Editing a minibinder against a Pontibacillus competence protein

The target is a competence protein from Pontibacillus: MNKNNEILTLEKDIVTPSTMVLAPYHHEWYQATIIDRYAGEIYSEETTSKIIESSCLHWSSAPEGIRRAMRFQLGFHKKSPLAIQPELDLFGFPTISPEQFGCYWIFPRHVWKKGGDKNRSYIIFRNQVRMEFPISYYVLNKQYQRTCEIYFKYKMAIAEQ

The starting binder is: MEDLKKFFKAVKKAAKIFFKKYGLFSLDLFIEGVKVLIKRLNGKGNKKRKKFFKELKKELKELFEEVFEEEEQ

Modelled complex:
């Protein structure tokens, strides 16, 4: 998988089916870390929000990609989850408003366990990596559940074709 | 109630199609999505729906296992 995705990694800053998290990164010129199931940490000069926008445009035809990118921007203040590419199970949710630099993006297909308290939350991914997030478990779980509802609705829509 | 029966039938059909046609499918996300939708539609007081949900999860898991057994060749 990672070897076959070398071109996408080299062309940059696009989420793939192996992306687990987009994390903000405070650095001189890097602004985000892409945390990949196989490749580990990949540094990006783009913000997490820009990576999401570019991924929406990349994975679809131009009209659909533009529509998905517009929905992303319109959903900032609602912290809307996104179906970036439903056929690849590329669904993600933000931890806070995507317009904020400190926003993480989490891809729930990789989530195995989750928990936390009113101040912090954590996820254990299916590859056993553990990460903590600076949001309450209530917020994390609510965003996860919102994303699962969208996941279900998309799969139902395809099945009814 | 008729809507709920129609809903469960559609859910079972969708799961069977996805297990057979698409390799990328997350049962955990799908089941959680079903839980969220059922809760939203029926409110907090539907204890009979809790039993239905438990049965639905079991049926989907068994369907998932059947599809994997058919694909083991």
């Amino acid at each position: 998988m990672n070897k076959n995705n070398e071109i996408l990694t080299l062309e940059k800053d696009i989420v793939t089916p192996s992306t687990m998290v987009l994390a903000p990164y405070h650095h001189e010129w890097y602004q985000a870390t892409i945390i990949d199931r196989y490749a580990g940490e990949i540094y990006s000069e783009e913000t997490t929000s820009k990576i999401i926008e570019s991924s929406c445009l990349h994975w679809s035809s131009a009209p659909e990609g533009i529509r998905r990118a517009m929905r992303f921007q319109l959903g900032f203040h609602k912290k809307s989850p996104l179906a970036i590419q439903p056929e690849l199970d590329l669904f993600g949710f933000p931890t806070i408003s995507p317009e904020q630099f400190g926003c993480y993006w989490i891809f729930p297909r990789h989530v195995w366990k989750k928990g936390g308290d009113k101040n912090r939350s954590y996820i254990i991914f299916r590859n056993q990596v553990r990460m903590e997030f600076p949001i309450s478990y209530y917020v994390l779980n609510k965003q996860y559940q919102r994303t699962c509802e969208i996941y279900f609705k998309y799969k139902m829509a395809i099945a009814e074709q | 109630m008729e809507d709920l029966k129609k809903f469960f039938k559609a859910v079972k059909k969708a799961a069977k199609i996805f297990f057979k046609k698409y390799g990328l499918f997350s049962l955990d996300l799908f089941i959680e999505g079903v839980k969220v939708l059922i809760k939203r539609l029926n409110g907090k007081g539907n204890k009979k729906r809790k039993k239905f949900f438990k049965e639905l999860k079991k049926e989907l898991k068994e369907l998932f296992e059947e599809v994997f057994e058919e694909e083991e060749q």

All structures and binding effects described here are computational predictions, not measurements.

1. Q: With the starting binder as the reference, what does Leu29→Tyr do to affinity for the target? A: It sharply reduces predicted affinity, so the reference stays. Leu29, in the binder's second helix, nestles among target residues Pro108, Arg109, Tyr144, Cys148 and Tyr151. With tyrosine there, the binder cannot be placed reliably. A rigid ring with a polar tip is probably too bulky for this pocket.

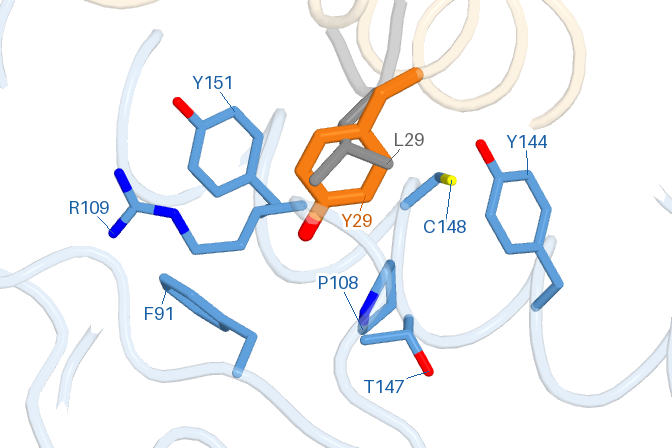
Leu29→Tyr, with the old side chain gray, the new one orange and target residues blue, including Pro108, Cys148 and Tyr151. Here and below, any dashes link polar atoms that lie close in one sampled model; only those that persist from model to model count as bonds in the text.

2. Q: Taken together, are Phe25→Asp, Leu29→Met, Val36→Thr and Leu37→Tyr affinity-enhancing, affinity-reducing or affinity-neutral? A: Affinity-enhancing, by prediction, and all four second-helix edits enter the reference. Where Phe25 lies against target Lys155, Asp25 forms a salt bridge with target Arg37 and touches Arg109. Met29 keeps leucine's partners except Tyr144, and Thr36 keeps valine's, the target's Gln145 and Glu149. Tyr37 reaches beyond target Phe152 to Glu149 and Lys153. Binder Ser26 also trades a backbone hydrogen bond to target Tyr151 for a hydrogen bond to Asp89. Charge pairing and broader packing may both help, but this trial cannot apportion the credit.

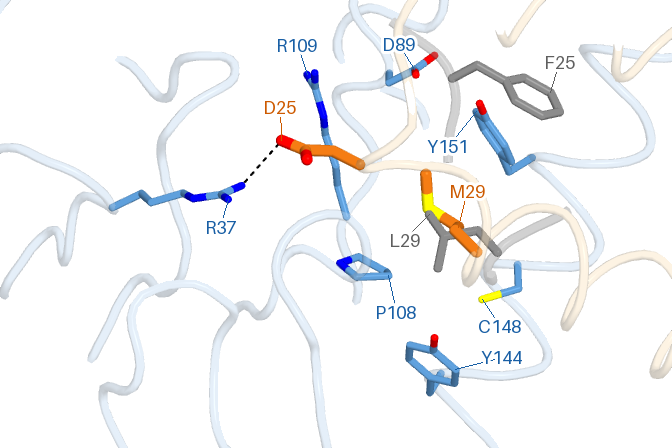
Leu29→Met and Phe25→Asp, with target residues including Arg37, Arg109, Cys148 and Tyr151.

3. Q: What do Asp25→Tyr, Ser26→Val, Phe30→Leu and Glu32→Gln together do to binding? A: They severely impair modelled binding and are dropped. No dependable bound arrangement emerges. In the reference, Asp25 pairs with target Arg37, Ser26 and Glu32 hydrogen-bond to target Asp89 and Gln145 respectively, and Phe30 rests on target Tyr151, Phe152 and Lys155. Removing charges, a hydroxyl and a ring from these sites plausibly undermines the second helix's hold, though no single edit can be blamed.

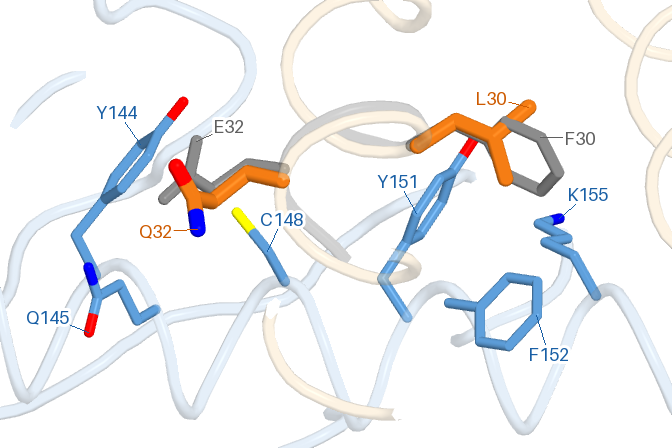
Glu32→Gln and Phe30→Leu, with target residues including Gln145, Tyr151 and Phe152.

4. Q: What would you expect if Phe18→Ile were applied to the binder's first helix? A: Expect stronger binding; this design becomes the reference. Phenylalanine touches target Lys155, Ile158 and Ala159, while isoleucine keeps only Lys155, so the local contacts do not explain the gain. Elsewhere, binder Phe7 and Phe30 reach target Met156 and binder Tyr22 gains a backbone hydrogen bond to target Arg109, although binder Val11 leaves target Phe152. The smaller side chain may let the binder settle more favorably.

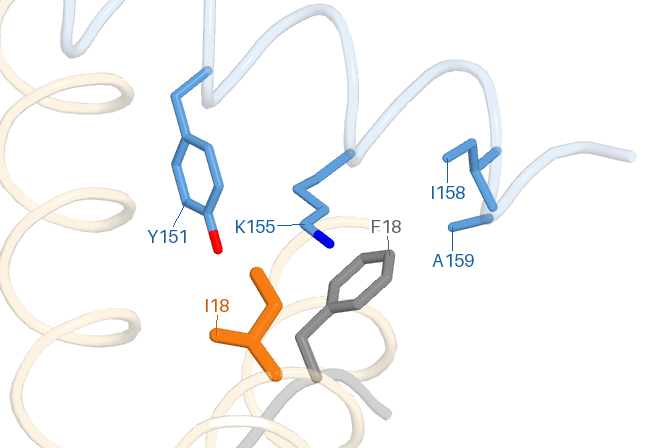
Phe18→Ile beside target Tyr151, Lys155, Ile158 and Ala159.

5. Q: Imagine a binder that differs from the reference only by Glu69→Lys. How would its affinity compare? A: Predicted affinity is comparable, and the edit is not kept. Position 69 lies in a loop near the binder's end, where neither side chain makes lasting contact with the target. That is presumably why even a charge reversal matters so little.

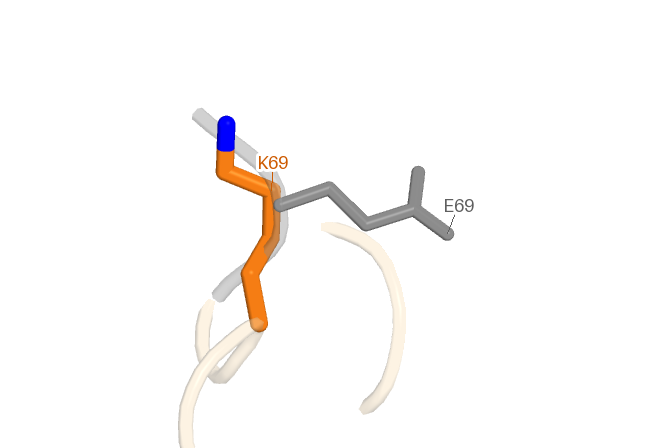
Glu69→Lys, with the old binder laid onto the new pose and no target residue near enough to draw.

6. Q: How does Phe30→Pro alter the way the binder recognises the target? A: Predicted recognition worsens greatly, so Phe30 stays. Its ring contacts target Tyr151, Phe152, Lys155 and Met156, whereas the proline variant has no trustworthy placement. Proline removes that aromatic surface and lacks the backbone amide hydrogen a helix relies on, so it may also distort the second helix.

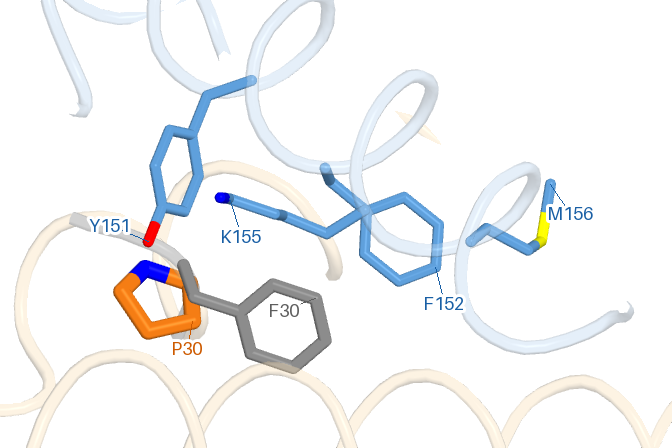
Phe30→Pro beside target Tyr151, Phe152, Lys155 and Met156.

7. Q: A basic question: what does Arg40→Gln do to affinity? A: It leaves computed affinity about the same, and the reference keeps Arg40. This second-helix arginine forms a salt bridge with target Glu149 but also sits near the positive Lys153. Glutamine only grazes Glu149, and binder Tyr37 loses its contact with that residue. Giving up an attraction and a repulsion together may roughly cancel out.

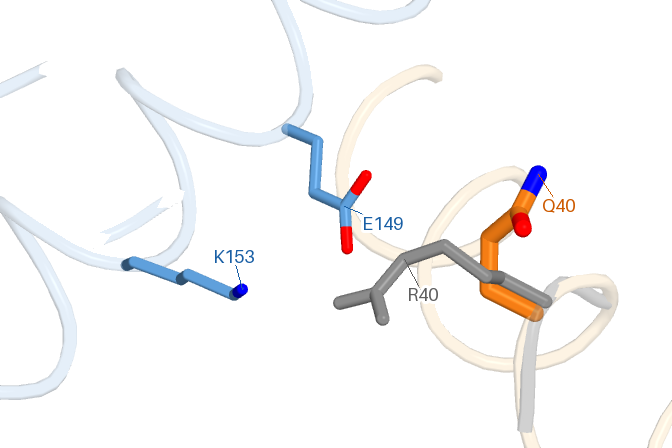
Arg40→Gln near target Glu149 and Lys153.

8. Q: How would you categorise Phe7→Leu: affinity-enhancing, affinity-reducing or affinity-neutral? A: Affinity-neutral in the prediction, and it is not carried forward. Phe7, in the first helix, leans on target Phe152 and Met156; leucine merely brushes Met156, while binder Arg40 adds packing against target Glu149. The ring seems dispensable, perhaps because other binder residues cover the same hydrophobic patch.

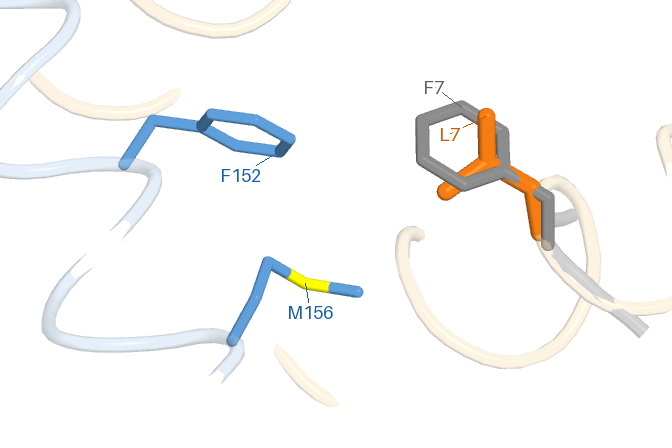
Phe7→Leu near target Phe152 and Met156.

9. Q: Can you explain what Ala10→Gly does to binding? A: It leaves predicted binding essentially unchanged, and the reference stands. Either residue, at this point in the first helix, only skims target Met156. Glycine generally makes a helix more flexible, but the missing methyl group appears to cost little here.

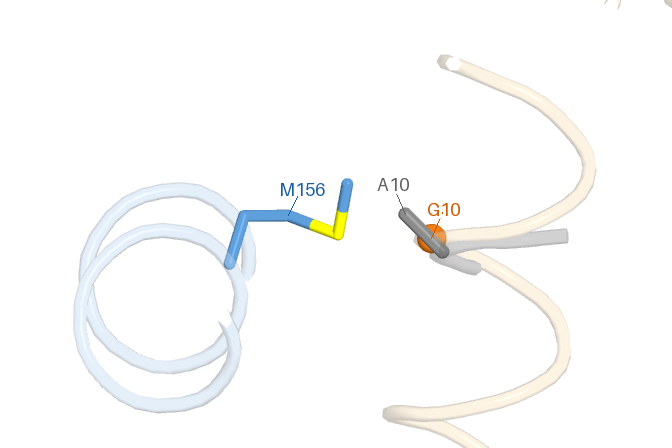
Ala10→Gly near target Met156.

10. Q: What would you expect from a trial of Ser26→Thr? A: Expect much weaker binding; the serine stays. Early in the second helix, Ser26 hydrogen-bonds to target Asp89 and Arg109. Threonine touches them without forming those bonds. Binder Tyr22 also loses its packing against target Glu87, its backbone hydrogen bond to Arg109 and its hydrogen bond to Lys155. Threonine still has a hydroxyl, so its extra methyl probably disturbs the geometry of a tight polar network.

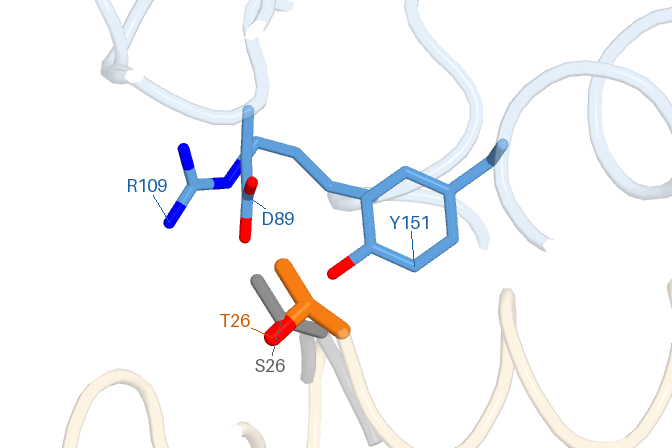
Ser26→Thr beside target Asp89, Arg109 and Tyr151.

11. Q: Suppose Val34→Ile is the only difference from the reference. How would affinity compare? A: Modelled affinity is roughly unchanged, so Val34 remains. Both side chains reach from the second helix to target Phe152. Binder Ala10 gains contact with target Met156, while binder Tyr22 loses its hydrogen bond to target Lys155. The site appears to accept either branched hydrophobic residue.

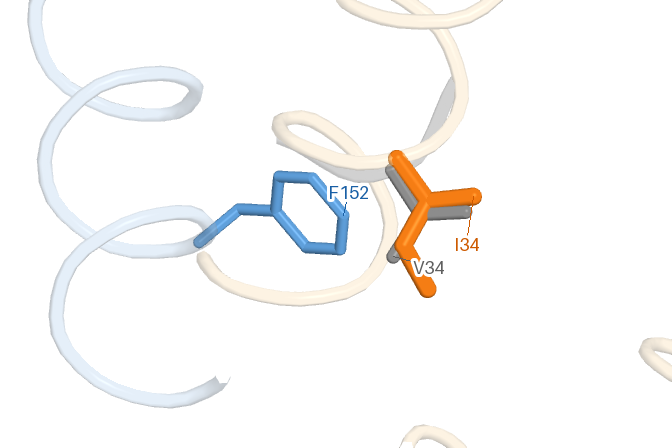
Val34→Ile beside target Phe152.

12. Q: How does Ala14→Val alter recognition of the target? A: Predicted recognition improves, and Val14 joins the reference. From the first helix, alanine scarcely reaches target Met156 and Ala159, whereas valine sits against Lys155 and Met156. Binder Phe7 loses its contact with Met156. Valine probably fills a small gap, meeting the methionine and the hydrocarbon stretch of the lysine.

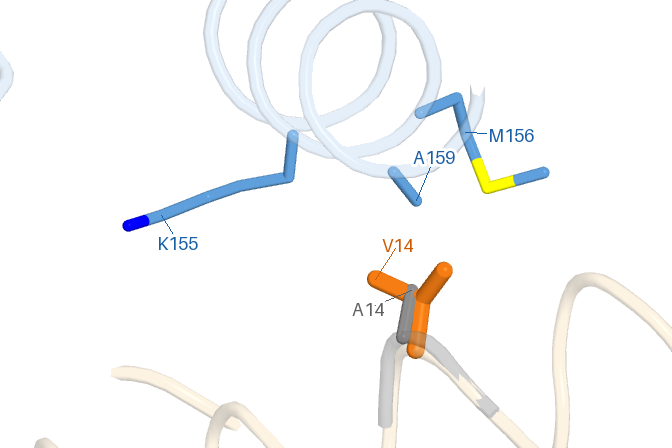
Ala14→Val beside target Lys155, Met156 and Ala159.

13. Q: What does Tyr37→Lys do to affinity for the target? A: It reduces predicted affinity and is discarded. Tyr37, in the second helix, spans target Glu149, Phe152 and Lys153. Lysine still touches Glu149 and Phe152 but loses Lys153 and shows no salt bridge; binder Tyr22 also parts from target Leu88. A broad, neutral ring likely suits this surface better than a thin chain bringing positive charge near Lys153.

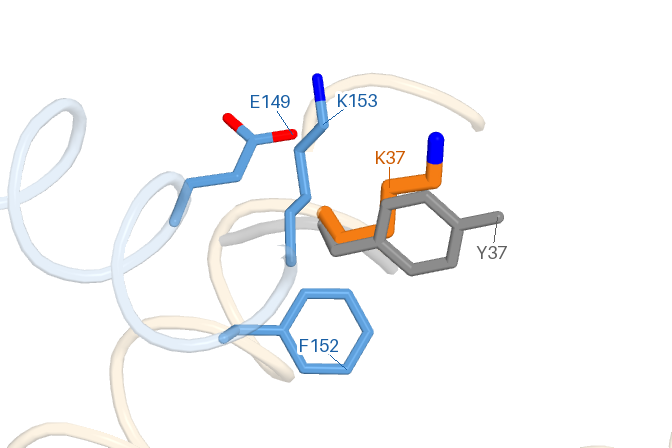
Tyr37→Lys beside target Glu149, Phe152 and Lys153.

14. Q: Is the combination of Phe7→Asp, Tyr22→Lys, Phe30→Arg and Tyr37→Phe affinity-enhancing, affinity-reducing or affinity-neutral? A: Strongly affinity-reducing, as computed, and none of it is kept. Asp7 loses target Phe152. Tyr22, in the first helix, engages target Glu87, Leu88, Asp89, Arg109 and Lys155, but Lys22 holds on to nothing. Arg30 retains only target Tyr151, and Phe37 exchanges target Glu149 for Met156. Binder Asp25 loses its contact with target Arg109 and a salt bridge to Arg126. New contacts from binder Val11, Val14 and Ile18 to target Phe152 do not compensate. Replacing interface rings with charges is a likely cause, though this trial isolates no edit.

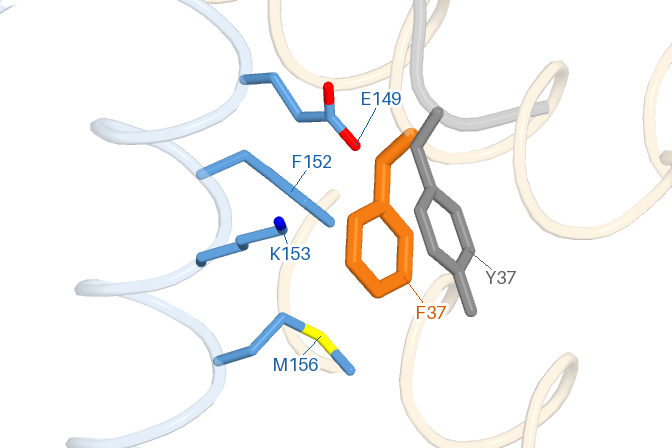
Tyr37→Phe beside target Glu149, Phe152, Lys153 and Met156.

15. Q: What does Ser26→Glu do to binding? A: It impairs predicted binding, so the reference is unchanged. In place of serine's hydrogen bonds, glutamate forms a salt bridge with target Arg109 but brings negative charge close to Asp89. Binder Tyr22 loses its backbone-mediated hydrogen bonds with target Glu87 and Arg109, and its contact with Leu88. As with threonine, a larger residue seems to unsettle the neighboring network.

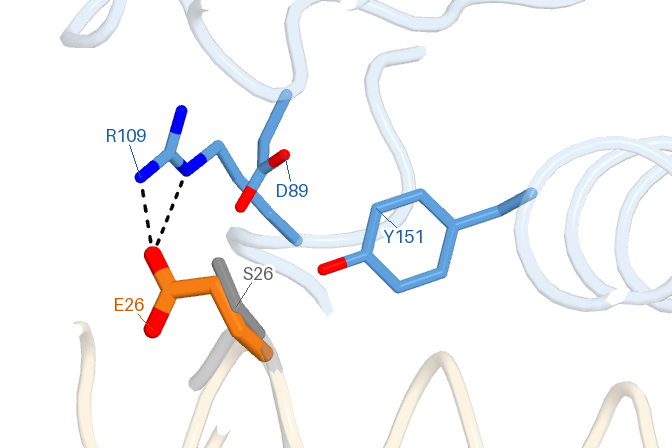
Ser26→Glu beside target Asp89, Arg109 and Tyr151.

16. Q: What would you expect if Val14→Tyr were applied to the binder? A: Expect weaker binding; Val14 is retained. Tyrosine keeps target Lys155 but touches Ala159 instead of Met156. Binder Val11 also loses Met156, and binder Tyr22 loses target Leu88. Since valine outperforms both alanine and tyrosine, the space probably suits a side chain of intermediate size.

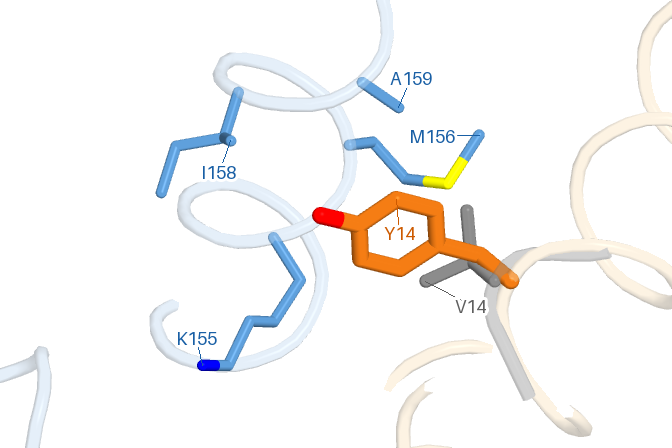
Val14→Tyr beside target Lys155, Met156, Ile158 and Ala159.

The best design overall carries Ala14→Val, Phe18→Ile, Phe25→Asp, Leu29→Met, Val36→Thr and Leu37→Tyr. Its interface is modelled with confidence, and it is predicted to bind far better than the starting binder.

Its sequence is: MEDLKKFFKAVKKVAKIIFKKYGLDSLDMFIEGVKTYIKRLNGKGNKKRKKFFKELKKELKELFEEVFEEEEQ

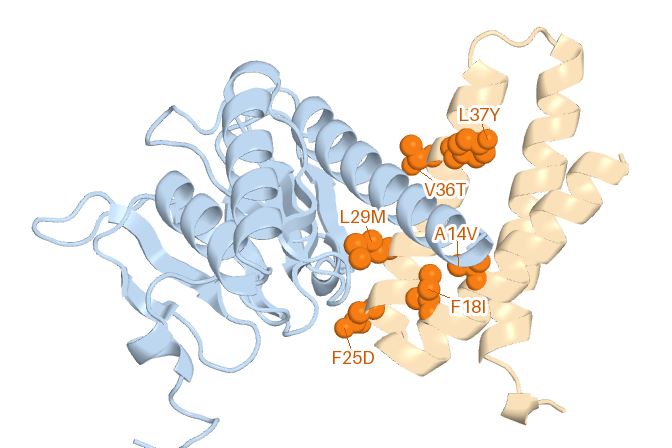
The whole final complex, with the target pale blue, the binder pale orange and side chains that differ from the start as orange spheres.

What, then, does this target want from a binder? The predictions favor well-fitted hydrophobic cover for the target helix bearing Cys148, Tyr151, Phe152 and Met156. On the binder's second helix, that means a flexible nonpolar chain such as methionine at 29, phenylalanine at 30, valine or isoleucine at 34, and tyrosine at 37. On the first, it means modest branched residues, Val14 and Ile18, in preference to rings.

The predictions also favor a precise polar network alongside that patch. Binder Ser26 links target Asp89 and Arg109, while binder Tyr22 holds the target loop from Glu87 to Asp89. Binder Asp25 pairs with target Arg37 and Arg126, binder Asp28 with Arg126, and binder Glu32 hydrogen-bonds to target Gln145. Of these polar positions, only 26 is tested alone.

The edits tried singly at binder positions 7, 10, 40 and 69 make little predicted difference. The ones to avoid, by these predictions, are tyrosine at 14 or 29, threonine or glutamate at 26, proline at 30, lysine at 37 and, less certainly, charged replacements for the other interface rings.